Engineer: This site mixes acidic side chains and histidines with aromatic and aliphatic surface, so a binder has to satisfy polar groups and cover greasy ones in the same small area. The target is a Ser/Thr protein phosphatase family protein from Chlorobiaceae, and the binder is a nanobody.

Target: MLFRVMSDIHNEFCREESSENWQVPELAEDNESVLILAGDIGLLSRKQTWFGFLSQCSKQFRDVFVIEGNHEWYHGNIEKHSWQNAIAEHRFHNVDTGQLILEKEKIAIIGTTLWTDFFGGNPIAMFDVSQGLNDYRLIKVGADYHRLRPEYLLALHHKQKKRLFEDVDHYTGLGYTVIVVTHHHPSLQGIAPGYRNDLLNAAYVSDLEKEVLSHKIAYWICGHCHTAMEYSIGETRVICNPKGYPHEYGNGFDPLKTLNVQ

Starting nanobody: QVQLVESGGGSVQAGGSLRLSCAASGSLFDNYDLGWYRQAPGKQRELVAAINVGDITNYADFVKGRFTISRDNAKNTVYLQMNSLKPEDTAVYYCKARDFYGDRVGDTYEYWGQGTQVTVSS

This is the structural model for those sequences.
Amino acid sequence: MLFRVMSDIHNEFCREESSENWQVPELAEDNESVLILAGDIGLLSRKQTWFGFLSQCSKQFRDVFVIEGNHEWYHGNIEKHSWQNAIAEHRFHNVDTGQLILEKEKIAIIGTTLWTDFFGGNPIAMFDVSQGLNDYRLIKVGADYHRLRPEYLLALHHKQKKRLFEDVDHYTGLGYTVIVVTHHHPSLQGIAPGYRNDLLNAAYVSDLEKEVLSHKIAYWICGHCHTAMEYSIGETRVICNPKGYPHEYGNGFDPLKTLNVQ
Amino acid sequence: QVQLVESGGGSVQAGGSLRLSCAASGSLFDNYDLGWYRQAPGKQRELVAAINVGDITNYADFVKGRFTISRDNAKNTVYLQMNSLKPEDTAVYYCKARDFYGDRVGDTYEYWGQGTQVTVSS
Repeated sequence: MLFRVMSDIHNEFCREESSENWQVPELAEDNESVLILAGDIGLLSRKQTWFGFLSQCSKQFRDVFVIEGNHEWYHGNIEKHSWQNAIAEHRFHNVDTGQLILEKEKIAIIGTTLWTDFFGGNPIAMFDVSQGLNDYRLIKVGADYHRLRPEYLLALHHKQKKRLFEDVDHYTGLGYTVIVVTHHHPSLQGIAPGYRNDLLNAAYVSDLEKEVLSHKIAYWICGHCHTAMEYSIGETRVICNPKGYPHEYGNGFDPLKTLNVQ
Repeated sequence: QVQLVESGGGSVQAGGSLRLSCAASGSLFDNYDLGWYRQAPGKQRELVAAINVGDITNYADFVKGRFTISRDNAKNTVYLQMNSLKPEDTAVYYCKARDFYGDRVGDTYEYWGQGTQVTVSS
């Protein structure tokens, strides 16, 4: 079974001469392949950057699996979805664990944003990210549209993590090969060398290596950090293939990146 | 560079109405968060109304119910409809656009217009 994996397309910043989004380069096998999109595709508040892009991909690929990153919620409300009913059945929300089950291939794709836990709810880390990141300026919450706070995301992390690993156990118990898709990294190994001393790392990675080691996960696809990388947590292969912002040349993005999963 | 040009200001009697317009240059207007601010003599600049890329609006408490912000992406223009004007609404009104490009604070560009005078007489 062939999978194309990528993240951080950022269609909200596309500068093409036409009004069209960036297009995934075609490969001959695409109509038999699943496209995995690990968040930050575009803005939910700007229909063409997100829904329009997914509609294009649905014509090219057998299936499209997408999760929300942090940018999907920019200028919007994390508790409100306006396109949920109009999107293909394989779309997933960041508040609930989503899945795509390939029964013939015995492959289960399980995804959620999996916002970080701020290094175990560290109050200094939570304060630093609230001051340093646009997430807490541009994302609203609730019926009164108040600003997003780190405490909300910490609670959401625990909910998403619990459901994610419960679903992993369920499908491994049924003999499925499991692929996990998140936006944020499950390990400190996701910190690129140039960012080791970055005060905001708490918003990019969580230390979930113990959880990953105790579960049977073949691949973990993620994004958010704009450095392409692969690393292992035991037998689990973590893959981050981010396009990044338009001016981020040389970040290692491979628009043709393909996985063959048995 | 984005340029913002306000129009529609002027003098009006108390209880009257004005419609402010702000035309933006550039091809990325659909990506902007837009707002109206005002500054009366001797006072700090204050938010009046804002509208984001998703058409979610926010109004200052002192103008709720009297003013309406809207945007027309086809014309690259944001509007402020001001009804039931009071003398205390007298100020220079500024258009603001905010464009973002990243996660980090400071990964946004802010653009301001030159301002348009609104004068409400008794």

Analyst: All structures and binding effects here are computed by a model, not measured. Numbering runs sequentially along each chain, without an antibody scheme. Each design is made from the incumbent, the best so far, and compared with it.

Engineer: What do D103->H and R104->T do in the nanobody's CDR3?

Analyst: The predicted effect is negative. In the starting design, D103 hydrogen bonds to the target's N70, H71, Y204 and Y245, despite lying near its acidic D40 and D135. R104 forms a salt bridge with target D198 and lies against L200. The variant has no reliable pose. Losing either charged group could be responsible.

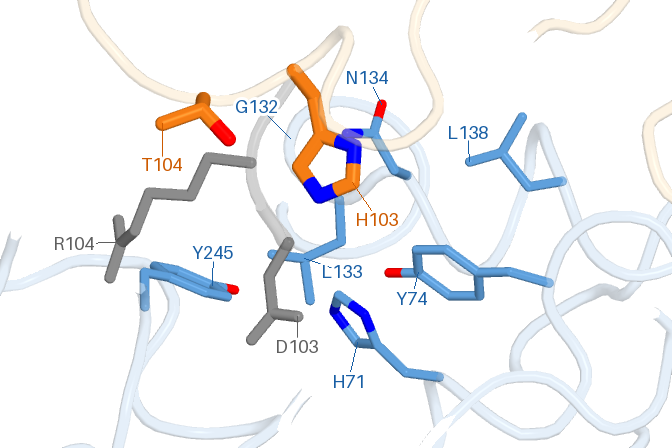
D103->H and R104->T, laid onto the earlier pose near target H71, N134 and Y245, with old side chains gray, new ones orange and target residues blue. Dashes in these pictures mark polar contacts in a single prediction; some don't hold up in repeat predictions, and the text doesn't count them.

Engineer: And D33->S in CDR1 with D103->Y?

Analyst: That design is a poorer predicted binder, and the model cannot place it with confidence. D33 hydrogen bonds to target H75, which the shorter serine may not reach. Tyrosine at 103 puts a bulky ring where a small carboxylate sits among polar partners. Either could hurt.

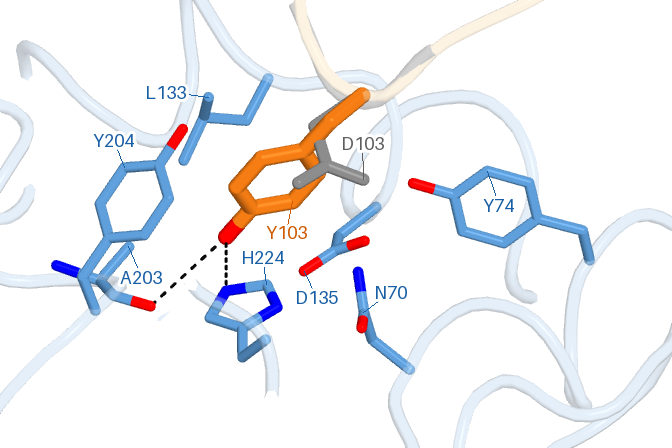
D103->Y near target N70, D135, Y204 and H224.

Engineer: What about N52->K in CDR2 with R104->K?

Analyst: By the model, it is less likely to bind. N52 rests on target H75 and hydrogen bonds to its backbone, a short-range job for which lysine seems ill suited. At 104, lysine keeps the charge but lacks arginine's flat, multi-donor tip. With the pose uncertain, both explanations are guesses.

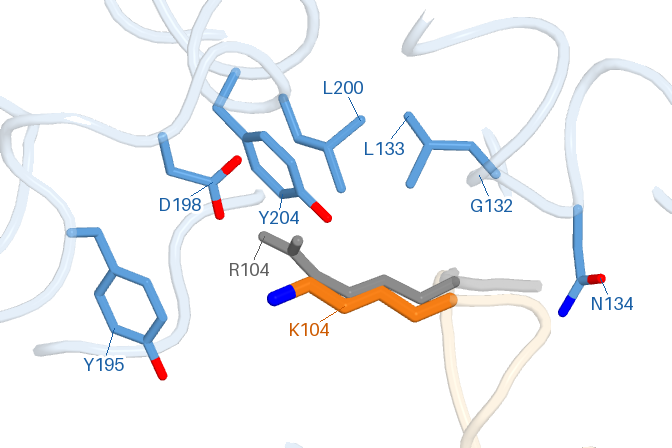
R104->K near target Y195, D198, L200 and Y204.

Engineer: How does CDR3 take F100->D with G102->S?

Analyst: The pair is computed to be unfavorable, with no dependable pose. F100 nestles among the target's F13, Y74, H75 and L138, and aspartate would bring a charge into that largely nonpolar patch. G102 hydrogen bonds through its backbone to target N134, perhaps in a conformation that is easiest for glycine.

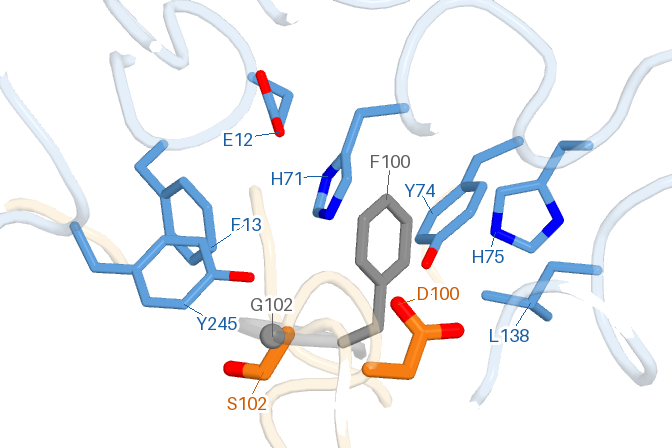
F100->D and G102->S near target F13, Y74, H75 and L138.

Engineer: What happens with R98->I, also in CDR3?

Analyst: The predicted effect is strongly positive, and this design becomes the incumbent. R98 only grazes target L138, and I98 has no persistent contact with the target, so contacts do not explain the gain. Isoleucine may favor a useful loop shape, or it may help to remove a charge from beside a hydrophobic patch.

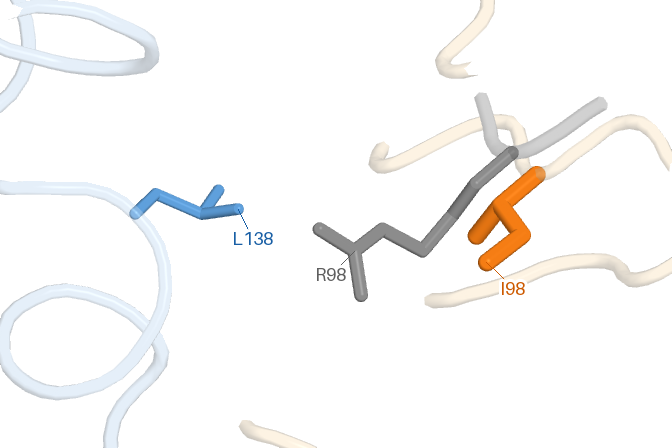
R98->I beside target L138.

Engineer: With I98 in place, what of G54->N in CDR2 and F100->W?

Analyst: This is a much poorer predicted binder. G54 just brushes the target's S45 and H75, while F100 now sits against H75, N134 and L138. Both mutations add bulk, and no trustworthy pose emerges. Crowding is plausible at either position.

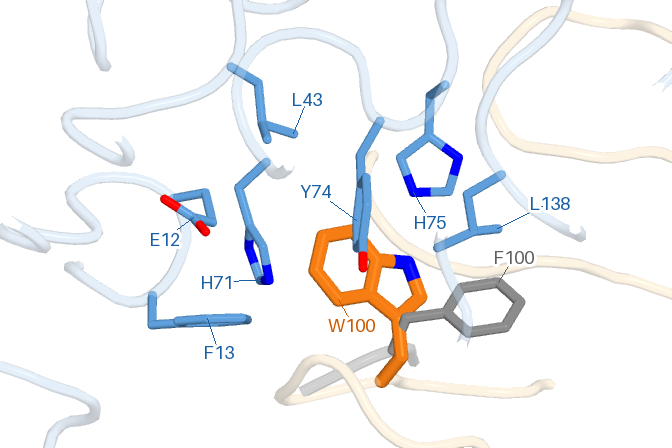
F100->W near target F13, Y74, H75 and L138.

Engineer: Suppose D103->Y is paired with V105->Y?

Analyst: The model makes it far less likely to bind and finds no convincing pose. In the incumbent, the backbones of D103 and V105 hydrogen bond to those of target N134 and G132, respectively. V105 also fits against G132, L133 and R137. Large rings could disturb this close pairing. Tyrosine at 103 has now fared badly twice, though never alone.

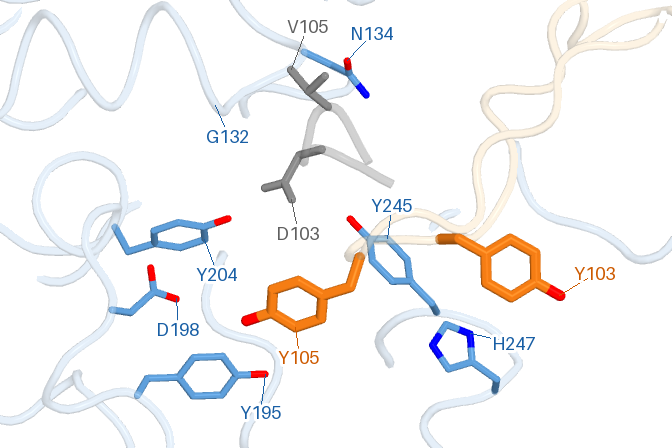
D103->Y and V105->Y, laid onto the earlier pose near target G132, N134, Y204 and Y245.

Engineer: And V53->I by itself, in CDR2?

Analyst: It is computed to be unfavorable. Valine and isoleucine both lie against the target's R46 and H75, so the contacts offer no clear reason. The space may already be filled by valine, leaving the extra carbon nowhere useful to go.

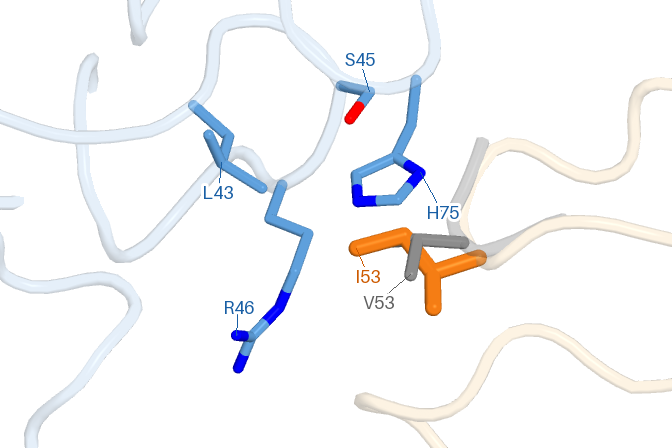
V53->I near target L43, S45, R46 and H75.

Engineer: What does F100->Y do?

Analyst: The predicted effect is about neutral, so the incumbent stays. Tyrosine keeps the packing against target H75 and L138, but not N134. Elsewhere, the nanobody's N31 loses its hydrogen bonds to target R46 and the E12 backbone. The ring seems to do the work, with no net benefit from the hydroxyl.

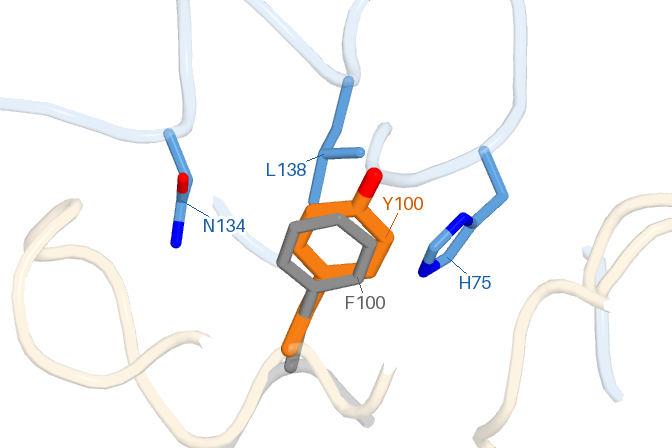
F100->Y near target H75, N134 and L138.

Engineer: How about its neighbors, D99->L and Y101->L?

Analyst: Together they give a better predicted binder, and both carry forward. Position 99 has no lasting target contact as either residue, and 101 only skims the target's F13 and Y245 before and after. The gains appear elsewhere: the nanobody's N31 settles against F13, and its R104 hydrogen bonds to target Y204. That suggests a shift in how the loops sit, though neither leucine can be credited separately.

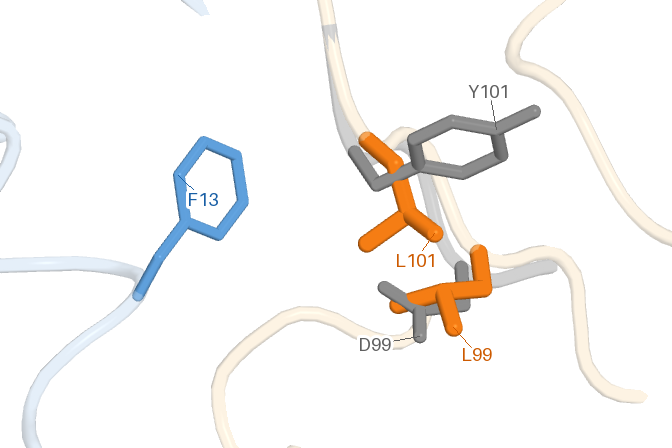
D99->L and Y101->L with target F13.

Engineer: What comes of S27->N in CDR1 with D55->R in CDR2?

Analyst: By the model, it is about as likely to bind, and neither is kept. S27 rests against target E16, whereas N27 makes only glancing contact with R15. Position 55 stays without a stable partner. The nanobody's framework residues N73 and N76 gain hydrogen bonds to target R15, but its I56 leaves Y145 and its R104 loses the bond to Y204. These changes may cancel out.

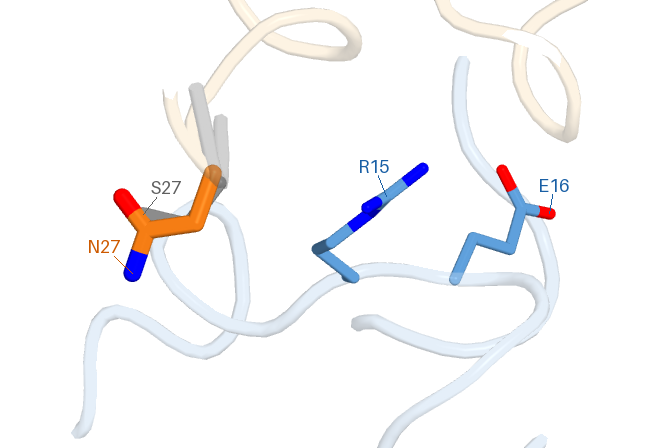
S27->N near target R15 and E16.

Engineer: And V105->W with T108->H in CDR3?

Analyst: The predicted effect is negative. W105 keeps the backbone bond to target G132 and the packing against G132 and R137, but loses L133. H108 gives up threonine's light touch on target N134. The recently gained contacts of the nanobody's N31 with F13 and R104 with Y204 also disappear. Compact valine may fit better, although the histidine could share the blame.

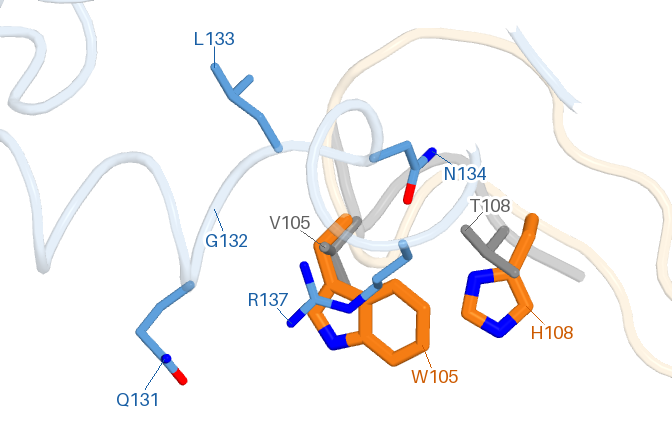
V105->W and T108->H near target G132, L133, N134 and R137.

Engineer: What about V53->W with G102->Y?

Analyst: That pair is computed to be highly unfavorable, even though it makes new contacts. W53 keeps the target's R46 and H75, reaches S45 and hydrogen bonds to H75. Y102 retains the backbone bond to target N134 and leans on F13, Y245 and H247, while the nanobody's L101 and V105 also gain partners. However, its D33 loses the bond to H75, N31 leaves F13 and I56 leaves Y145. The rings may win their contacts by pushing CDR1 and CDR2 out of place.

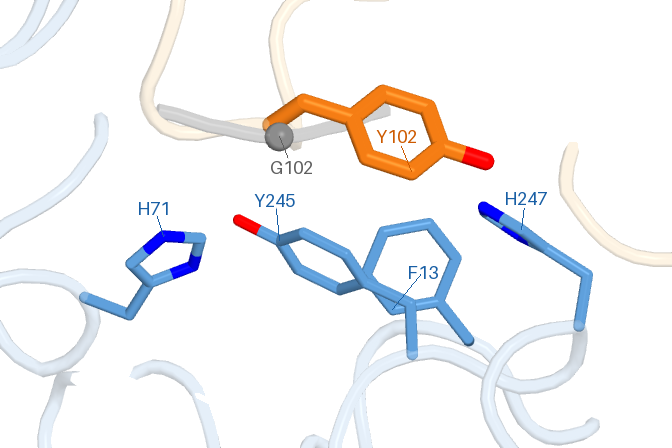
G102->Y near target F13, H71, Y245 and H247.

Engineer: How does Y32->Q in CDR1 fare with D103->E?

Analyst: It is more likely to bind, by the model, and both mutations are kept. Position 32 has no regular target contact either way. E103 preserves the backbone bonds to target N134 and Y245 and the hydrogen bonds to H71 and Y204. It trades the side-chain bond to Y245 for one to N70 and adds packing against H71 and Y204. Its longer reach may suit the pocket, even though it lies near target D40 as well as D135, and the nanobody's N31 loses its E12 backbone bond and F13 packing. An indirect contribution from Q32 remains possible.

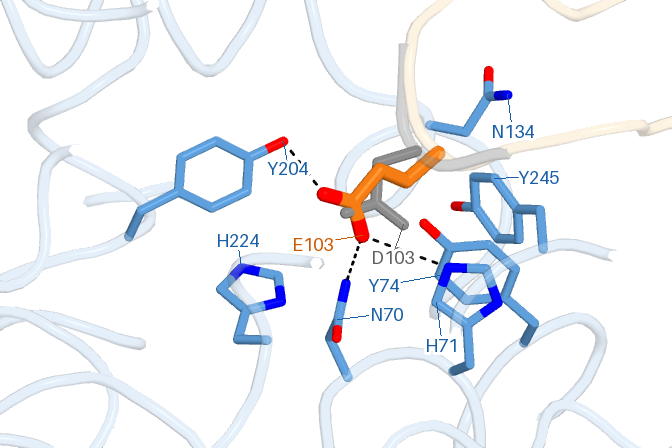
D103->E near target N70, H71, Y204 and Y245.

Engineer: Which design is best overall?

Analyst: That one, carrying Y32->Q, R98->I, D99->L, Y101->L and D103->E. It is a far better predicted binder than the start, and its interface is modelled with confidence.

Best design: QVQLVESGGGSVQAGGSLRLSCAASGSLFDNQDLGWYRQAPGKQRELVAAINVGDITNYADFVKGRFTISRDNAKNTVYLQMNSLKPEDTAVYYCKAILFLGERVGDTYEYWGQGTQVTVSS

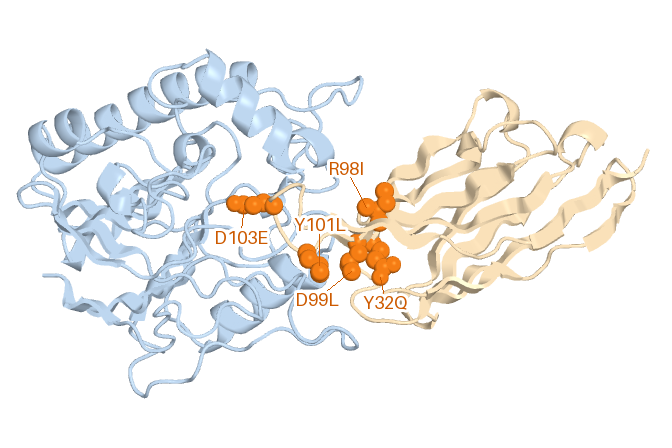
The whole final complex, with the target pale blue, the nanobody pale orange and side chains that differ from the start as orange spheres.

Engineer: So what does this target want from a binder?

Analyst: The predictions favor a CDR3 whose backbone pairs with target G132 and N134. Along it, they favor phenylalanine or tyrosine at 100 against H75 and L138, glycine at 102, and a carboxylate at 103 for N70, H71 and Y204, with glutamate in the best design. Arginine at 104 meets the target's D198, and valine at 105 fits against L133 and R137. In the other loops, the nanobody's D33, N52 and V53 gather around target H75.

Isoleucine at 98, and leucines at 99 and 101 together, are favored despite little direct contact. The predictions argue against enlarging V53, putting aromatic rings at 102, 103 or 105, or replacing F100 with aspartate or tryptophan. Of those warnings, only the one about V53 rests on a mutation made alone, so the others are less certain.